The binder covers a target surface made up of strands, a short helical stretch and the loops beside them, where hydrophobic side chains lie near charged ones. The target is NADH dehydrogenase [ubiquinone] 1 alpha subcomplex assembly factor 3 from Ceratocystidaceae, or possibly one domain of it.

Target sequence: MGSLDVLGNLPVPGSSVTTCTPRGFKLHNGKMTDNGDAIMMFSDHVVRWRPWEHKKMGGHMRILNDKGQLDLPEEVFGVFDVMWPRPDMIIFGSGPSIAPMSPAMRDVFVRLGIRVDVLDTRNAAAQYNLLATERGVEAIAAALFPMGWKDGVGAENA

The starting design is a 63-residue minibinder that meets it with two helices: MSELEKLLKKAKKARKTFQKIFKEHRDQFGNDILEIILSLTEIIYDLKDEIKEEEEEEEEEEN

In silico complex, binder last:
């Protein structure tokens, strides 16, 4: 009976998120962060991502604008300018609470031809795991802030 | 300038060089150059963390 669930037998990508912690992530490939860094995933790479260190961020830890919208400068997404092929979709995890994306940030991904969704980080990680497994790691990217993210502060230990 | 800060400067310069090569020659070198850039980024972050840790230890000792 139903022992041939081929979708249930698809290999889990190494970049799949197994655990979201307040200051980081644990991945299926054994990589772990716990220092407050965000992560970015594309083509099965998982890299630490520190947009707050970019000059255009102005030396602050805010990822939300005054309207509460996720609003990062295009310069922190430079890998997607140069990689080929580009993913079909990027999933953002905005920390413990979902935020809408600003029109300016959305326009960046429209120009790149990349669909974009924003979820809270736990749900973004789950969605990444599902879609990257089903559609492939070349098609789905993600950028996740830790679950302990406090805008203006970062993901400090509680 | 400390030895770690000198290494950080060299790593940043190397990454910038590979970023330029990648942009100009992406069709020929593709993802191999991208992987070098990603590895240099990880090294840069490790060096920044080490420098920050040393600065914090020195501040605690000076109190």
């Amino acid at each position: 009976m139903g022992s041939l669930d081929v979708l249930g037998n698809l290999p889990v990508p190494g970049s799949s998120v197994t655990t979201c912690t307040p200051r980081g992530f644990k991945l299926h490939n054994g990589k772990m962060t716990d220092n407050g860094d965000a992560i970015m995933m594309f083509s099965d790479h998982v890299v630490r991502w520190r947009p707050w260190e970019h000059k255009k961020m102005g030396g602050h830890m805010r990822i939300l604008n005054d309207k509460g919208q996720l609003d990062l400068p295009e310069e922190v997404f430079g890998v997607f300018d140069v990689m080929w092929p580009r993913p079909d979709m990027i999933i953002f995890g905005s920390g413990p609470s979902i935020a809408p994306m600003s029109p300016a940030m959305r326009d960046v991904f429209v120009r790149l031809g990349i669909r974009v969704d924003v979820l809270d980080t736990r749900n973004a990680a789950a969605q990444y795991n599902l879609l990257a497994t089903e559609r492939g790691v070349e098609a789905i990217a993600a950028a996740l802030f830790p679950m302990g993210w406090k805008d203006g502060v970062g993901a400090e230990n509680a | 300038m400390s030895e770690l800060e000198k290494l950080l400067k060299k790593a940043k310069k190397a990454r910038k060089t590979f970023q330029k090569i990648f942009k100009e020659h992406r069709d020929q070198f593709g993802n191999d150059i991208l992987e070098i850039i990603l590895s240099l980024t990880e090294i840069i972050y490790d060096l920044k963390d080490e420098i920050k840790e040393e600065e914090e230890e020195e501040e605690e000792e000076e109190n």

Every structure here, and every verdict on whether binding rises, falls or holds, is computed rather than measured. Swaps always name binder residues, and each mutant is built on and compared with the current lead, initially the starting design.

## Mutant 1

Binder F22, in helix 1, rests on target V82, while binder Y45, in helix 2, lies against target R48 and R50. What affinity change is expected for F22W+Y45H?

None to speak of, so the lead stays. Both new rings keep the old partners, which may explain the tie. The histidine adds a hydrogen bond to target R48's backbone, and binder K52 pairs with target E156, to no evident benefit.

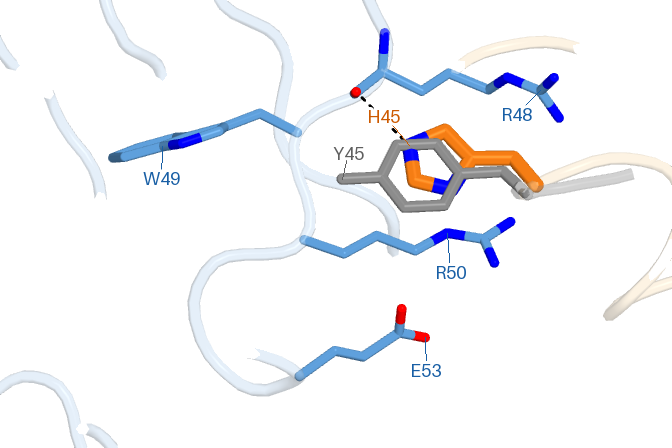
Y45H beside target R48, W49, R50 and E53, with the old side chain gray, the new one orange and target residues blue. Only one of the repeated predictions is pictured each time, with dashes for its possible hydrogen bonds; the text counts only contacts that most of the models share.

## Mutant 2

Binder F22 touches target V82, and binder D49, in helix 2, forms salt bridges with target R48 and R50. Is F22W+D49E predicted to bind the target better?

No, worse, and no reliable pose emerges. Since F22W was tolerated in the previous pair, the longer glutamate may fit the arginines poorly, though D49E is not tested alone.

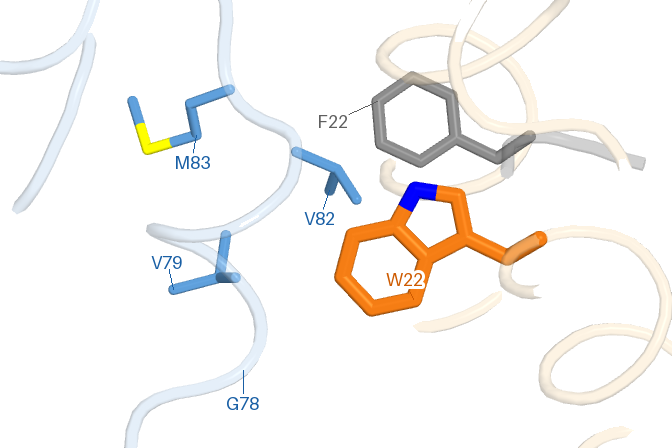
F22W with target G78, V79, V82 and M83.

## Mutant 3

Binder E24, in helix 1, has no lasting target contact, while binder L38, in helix 2, sits on target F42, H45 and V47. Is predicted binding impaired by E24K+L38V?

Not at all; it's enhanced, and this becomes the current lead. Valine keeps all three partners, and the lysine finds none. Binder K23, R26 and D27 gain contacts with target D81, V82 and W84, respectively. Helix 1 may be settling closer, but neither swap can claim sole credit.

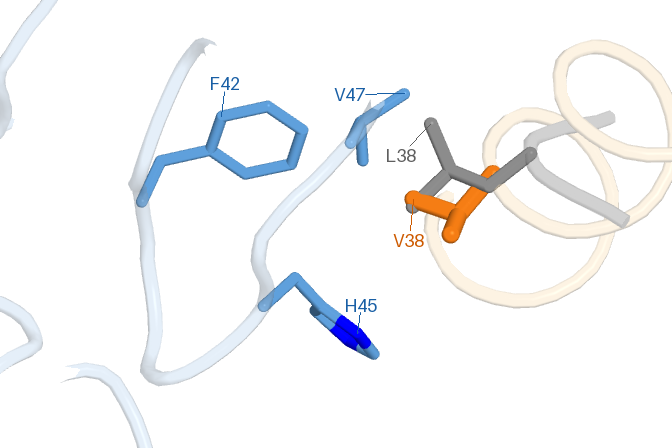
L38V with target F42, H45 and V47.

## Mutant 4

In helix 2, binder E35 hydrogen-bonds to target H45. Binder Y45 lies along target R48 and R50, bonding to the latter's backbone. Is E35V+Y45W expected to harm binding?

Yes, it is likely harmful, and the binder cannot be placed with confidence. Valine cannot make the side-chain hydrogen bond and tryptophan lacks tyrosine's hydroxyl, so either could be responsible.

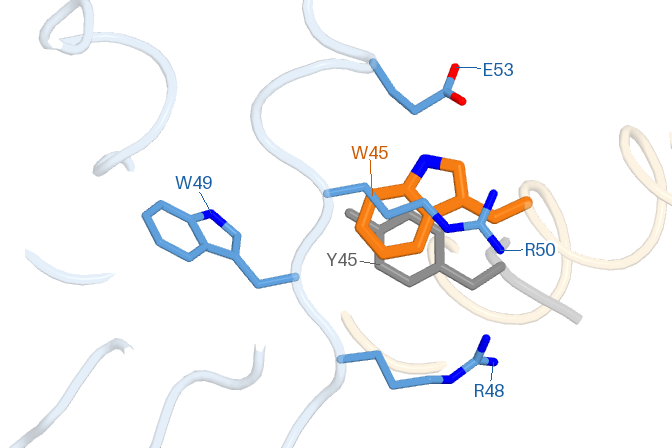
Y45W with target R48, W49, R50 and E53.

## Mutant 5

Binder V38 covers target F42, H45 and V47. How does V38A change modelled binding?

It leaves binding about as is, and valine stays. Alanine reaches only target H45, suggesting that this position need not fill the whole patch.

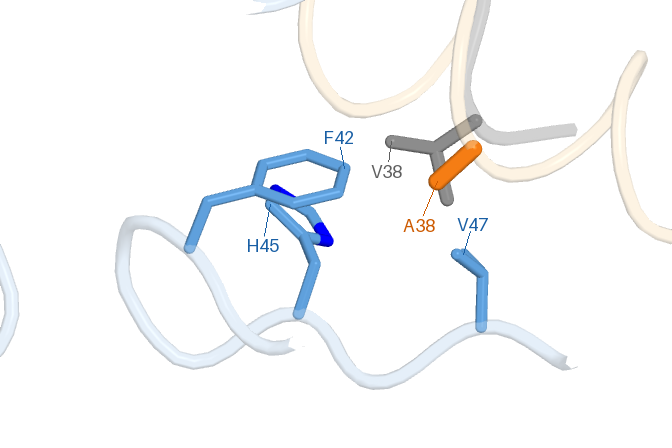
V38A with target F42, H45 and V47.

## Mutant 6

Binder D49 pairs with target R48 and R50. What affinity change is expected for D49Q?

A decrease. Glutamine holds no steady contact with the target. Losing the negative charge that attracted both arginines is the probable cause, although its extra length may also matter.

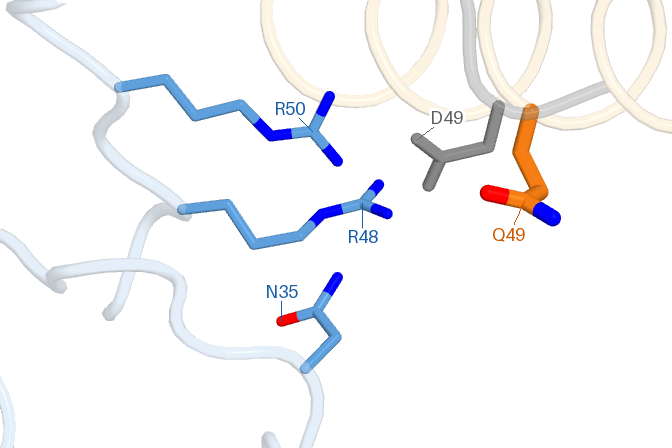
D49Q with target N35, R48 and R50.

## Mutant 7

Binder V38 touches target F42, H45 and V47. Further along helix 2, binder E42 holds target R48 through a salt bridge and two hydrogen bonds involving backbone. Is V38M+E42D predicted to bind better?

No, about the same, so neither swap is kept. Methionine covers the same patch, and aspartate retains the salt bridge and one hydrogen bond. That apparently suffices, even with the bond from binder E35 to target H45 gone.

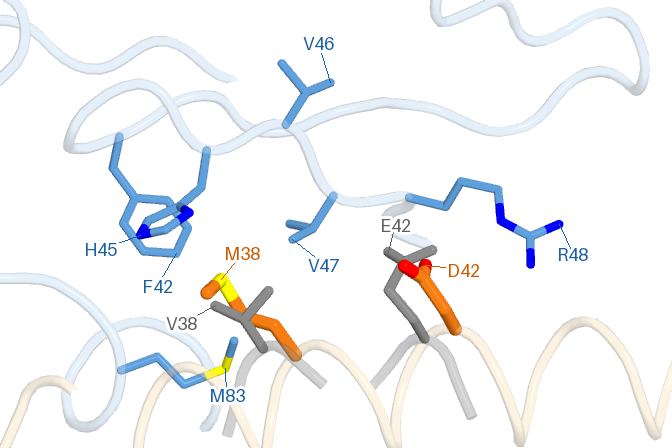
V38M+E42D with target F42, H45, V46, V47, R48 and M83.

## Mutant 8

Binder L34, in helix 2, nestles against target F42 and M83. Is predicted binding impaired by L34Y?

No, it's preserved, and the lead stands. Tyrosine also reaches target H45 and V82 and hydrogen-bonds to target S43. Target V47 gains a contact with binder E42 but loses one with binder V38, so the ring may shift the packing more than improve it.

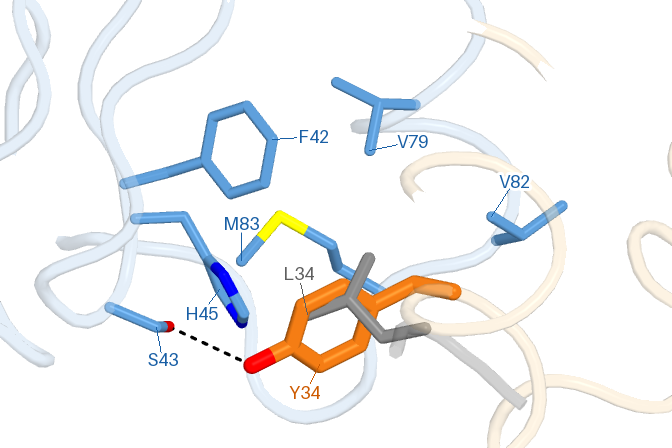
L34Y with target F42, S43, H45, V79, V82 and M83.

## Mutant 9

Binder V38 faces target F42, H45 and V47. Is V38H expected to harm binding?

Yes, severely, and no dependable pose remains. Leucine and methionine both fit here, so histidine's polarity and rigid ring are likelier problems than size alone.

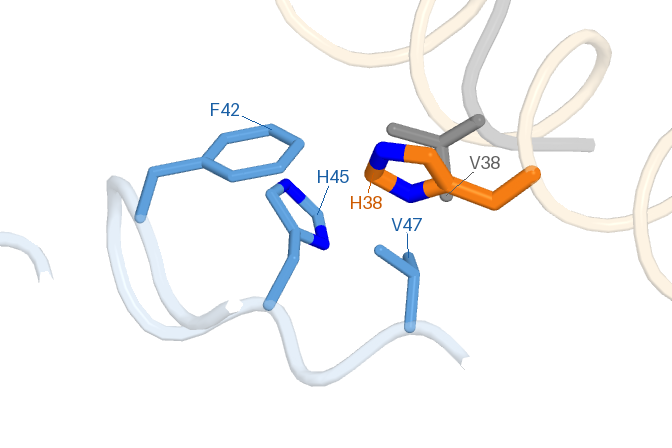
V38H with target F42, H45 and V47.

## Mutant 10

Binder V38 lies on that same patch, and binder K48, in helix 2, forms a salt bridge with target E53. How does V38S+K48Y change modelled binding?

It erodes binding sharply, leaving the pose uncertain. Serine brings a hydroxyl to a largely nonpolar spot, and tyrosine removes a charge pair; their effects cannot be separated.

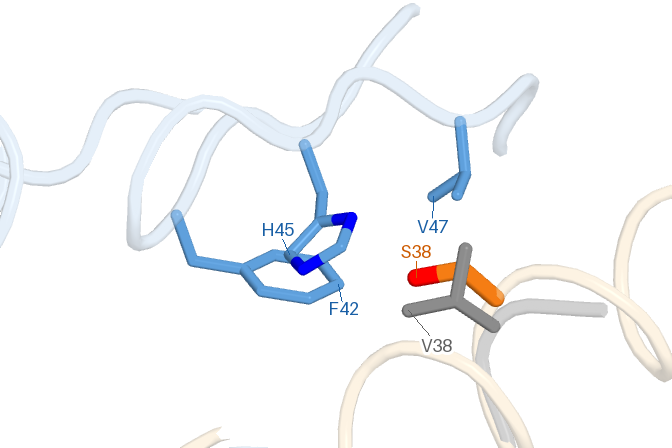
V38S with target F42, H45 and V47.

## Mutant 11

In helix 1, binder T17 has no steady partner and binder D27 leans on target W84. What affinity change is expected for T17E+D27K?

A large increase, making this the current lead. The glutamate finds no partner, while lysine stays on target W84. Binder N31 now touches target M83 and forms a backbone-to-backbone hydrogen bond with target W84, and binder E42 gains a salt bridge to target K31. Lysine's long, positively charged side chain may suit the tryptophan ring, though T17E could contribute too.

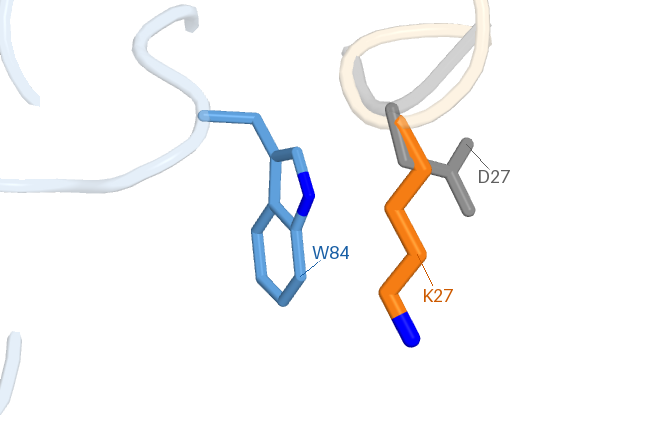
D27K with target W84.

## Mutant 12

Binder L34 now touches target F42, H45 and M83. Binder E42 bridges to target K31 and R48, hydrogen-bonds with the latter and contacts target V47. Is L34F+E42L predicted to bind better?

No, far worse, with no trustworthy pose. An earlier lead tolerated tyrosine at binder position 34, so suspicion falls on the lost acid, without ruling out the phenylalanine.

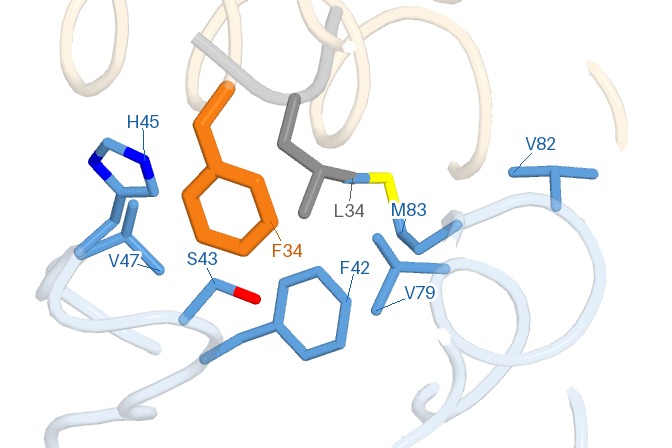
L34F with target F42, S43, H45, V47, V79, V82 and M83.

## Mutant 13

Binder K27 rests on target W84, and binder V38 on target F42, H45 and V47. Is predicted binding impaired by K27D+V38M?

Yes, heavily. Both positions keep their partners, but binder N31 loses its contact with target M83 and its backbone bond to target W84, and binder T41 leaves target V47. Methionine was tolerated in an earlier pair, which points to the loss of lysine without proving it.

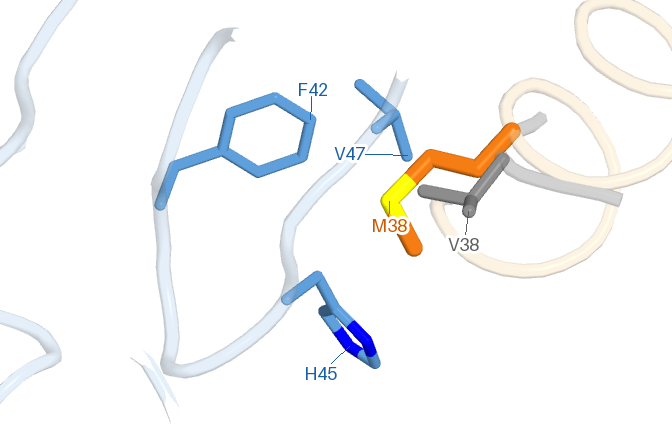
V38M with target F42, H45 and V47.

## Mutant 14

Binder Q19, in helix 1, contacts target V82, while binder L34 meets target F42, H45 and M83. Is Q19T+L34W expected to harm binding?

Yes, greatly. Threonine only grazes target V82, and tryptophan trades target H45 for V79 and V82. Binder N31 again loses the same two links. Short reach at one position or excess bulk at the other could unseat it.

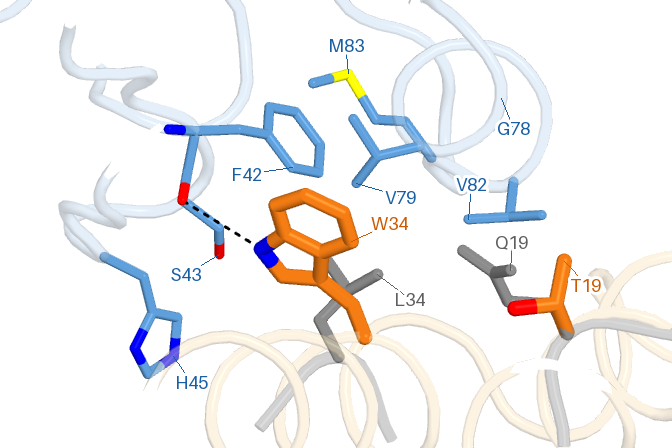
Q19T+L34W with target F42, S43, H45, G78, V79, V82 and M83.

## Mutant 15

Binder Q19 touches target V82. Binder R26, also in helix 1, lies on target V82 and W84, near the like charge of target R86. How does Q19R+R26I change modelled binding?

It erodes binding. The new arginine adds target G78 and the isoleucine adds target M83. Binder K23 forms a salt bridge with target D81, and binder I33 and I37 reach target V82. Yet binder F22 slips off that valine and binder N31 loses its two links, which may outweigh the gains.

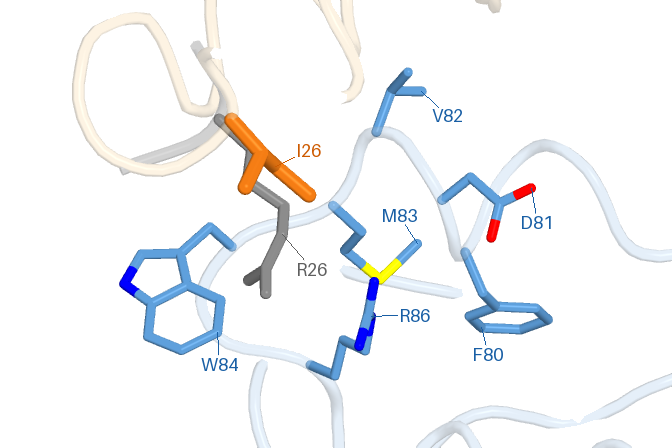
R26I with target F80, D81, V82, M83, W84 and R86.

## Mutant 16

Binder Q19 rests against target V82. What affinity change is expected for Q19M?

An increase, so the swap is kept. Methionine spans target G78 and V82, and its flexible, nonpolar chain probably suits this helical surface better than an amide does.

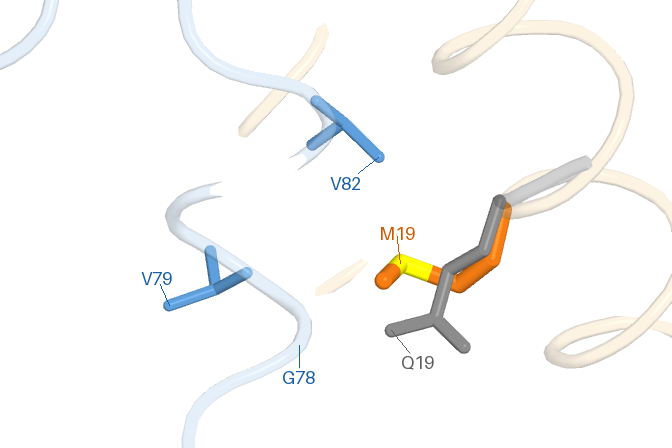
Q19M with target G78, V79 and V82.

## What the target wants

The best design overall carries T17E+Q19M+E24K+D27K+L38V. It has a confidently modelled interface and is predicted to bind far better than the start.

Final sequence: MSELEKLLKKAKKARKEFMKIFKKHRKQFGNDILEIIVSLTEIIYDLKDEIKEEEEEEEEEEN

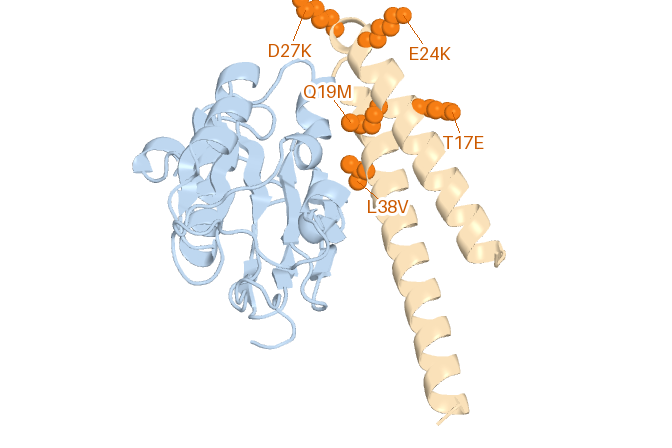
The whole final complex, with the target pale blue, the binder pale orange and side chains that differ from the start as orange spheres.

On helix 1, the predictions favor methionine at binder position 19, joining binder F22 and R26 around target V82. They also favor lysine at 27 against target W84, though that evidence comes from paired swaps. Binder N31's backbone bond to target W84 is worth protecting, since every mutant modelled as breaking it fares worse.

On helix 2, they favor nonpolar residues over target F42, H45 and V47. Valine serves at binder position 38, with alanine tolerated, and leucine serves at 34, with tyrosine tolerated. Further along, they favor an acid at 42 and aspartate at 49 facing target R48 and R50, with binder Y45 alongside and binder K48 paired with target E53.

The clearest things to avoid are histidine at binder position 38 and glutamine in place of the acid at 49. Tryptophan at 34, serine at 38 and leucine at 42 are also suspect, although each is seen only with a second swap.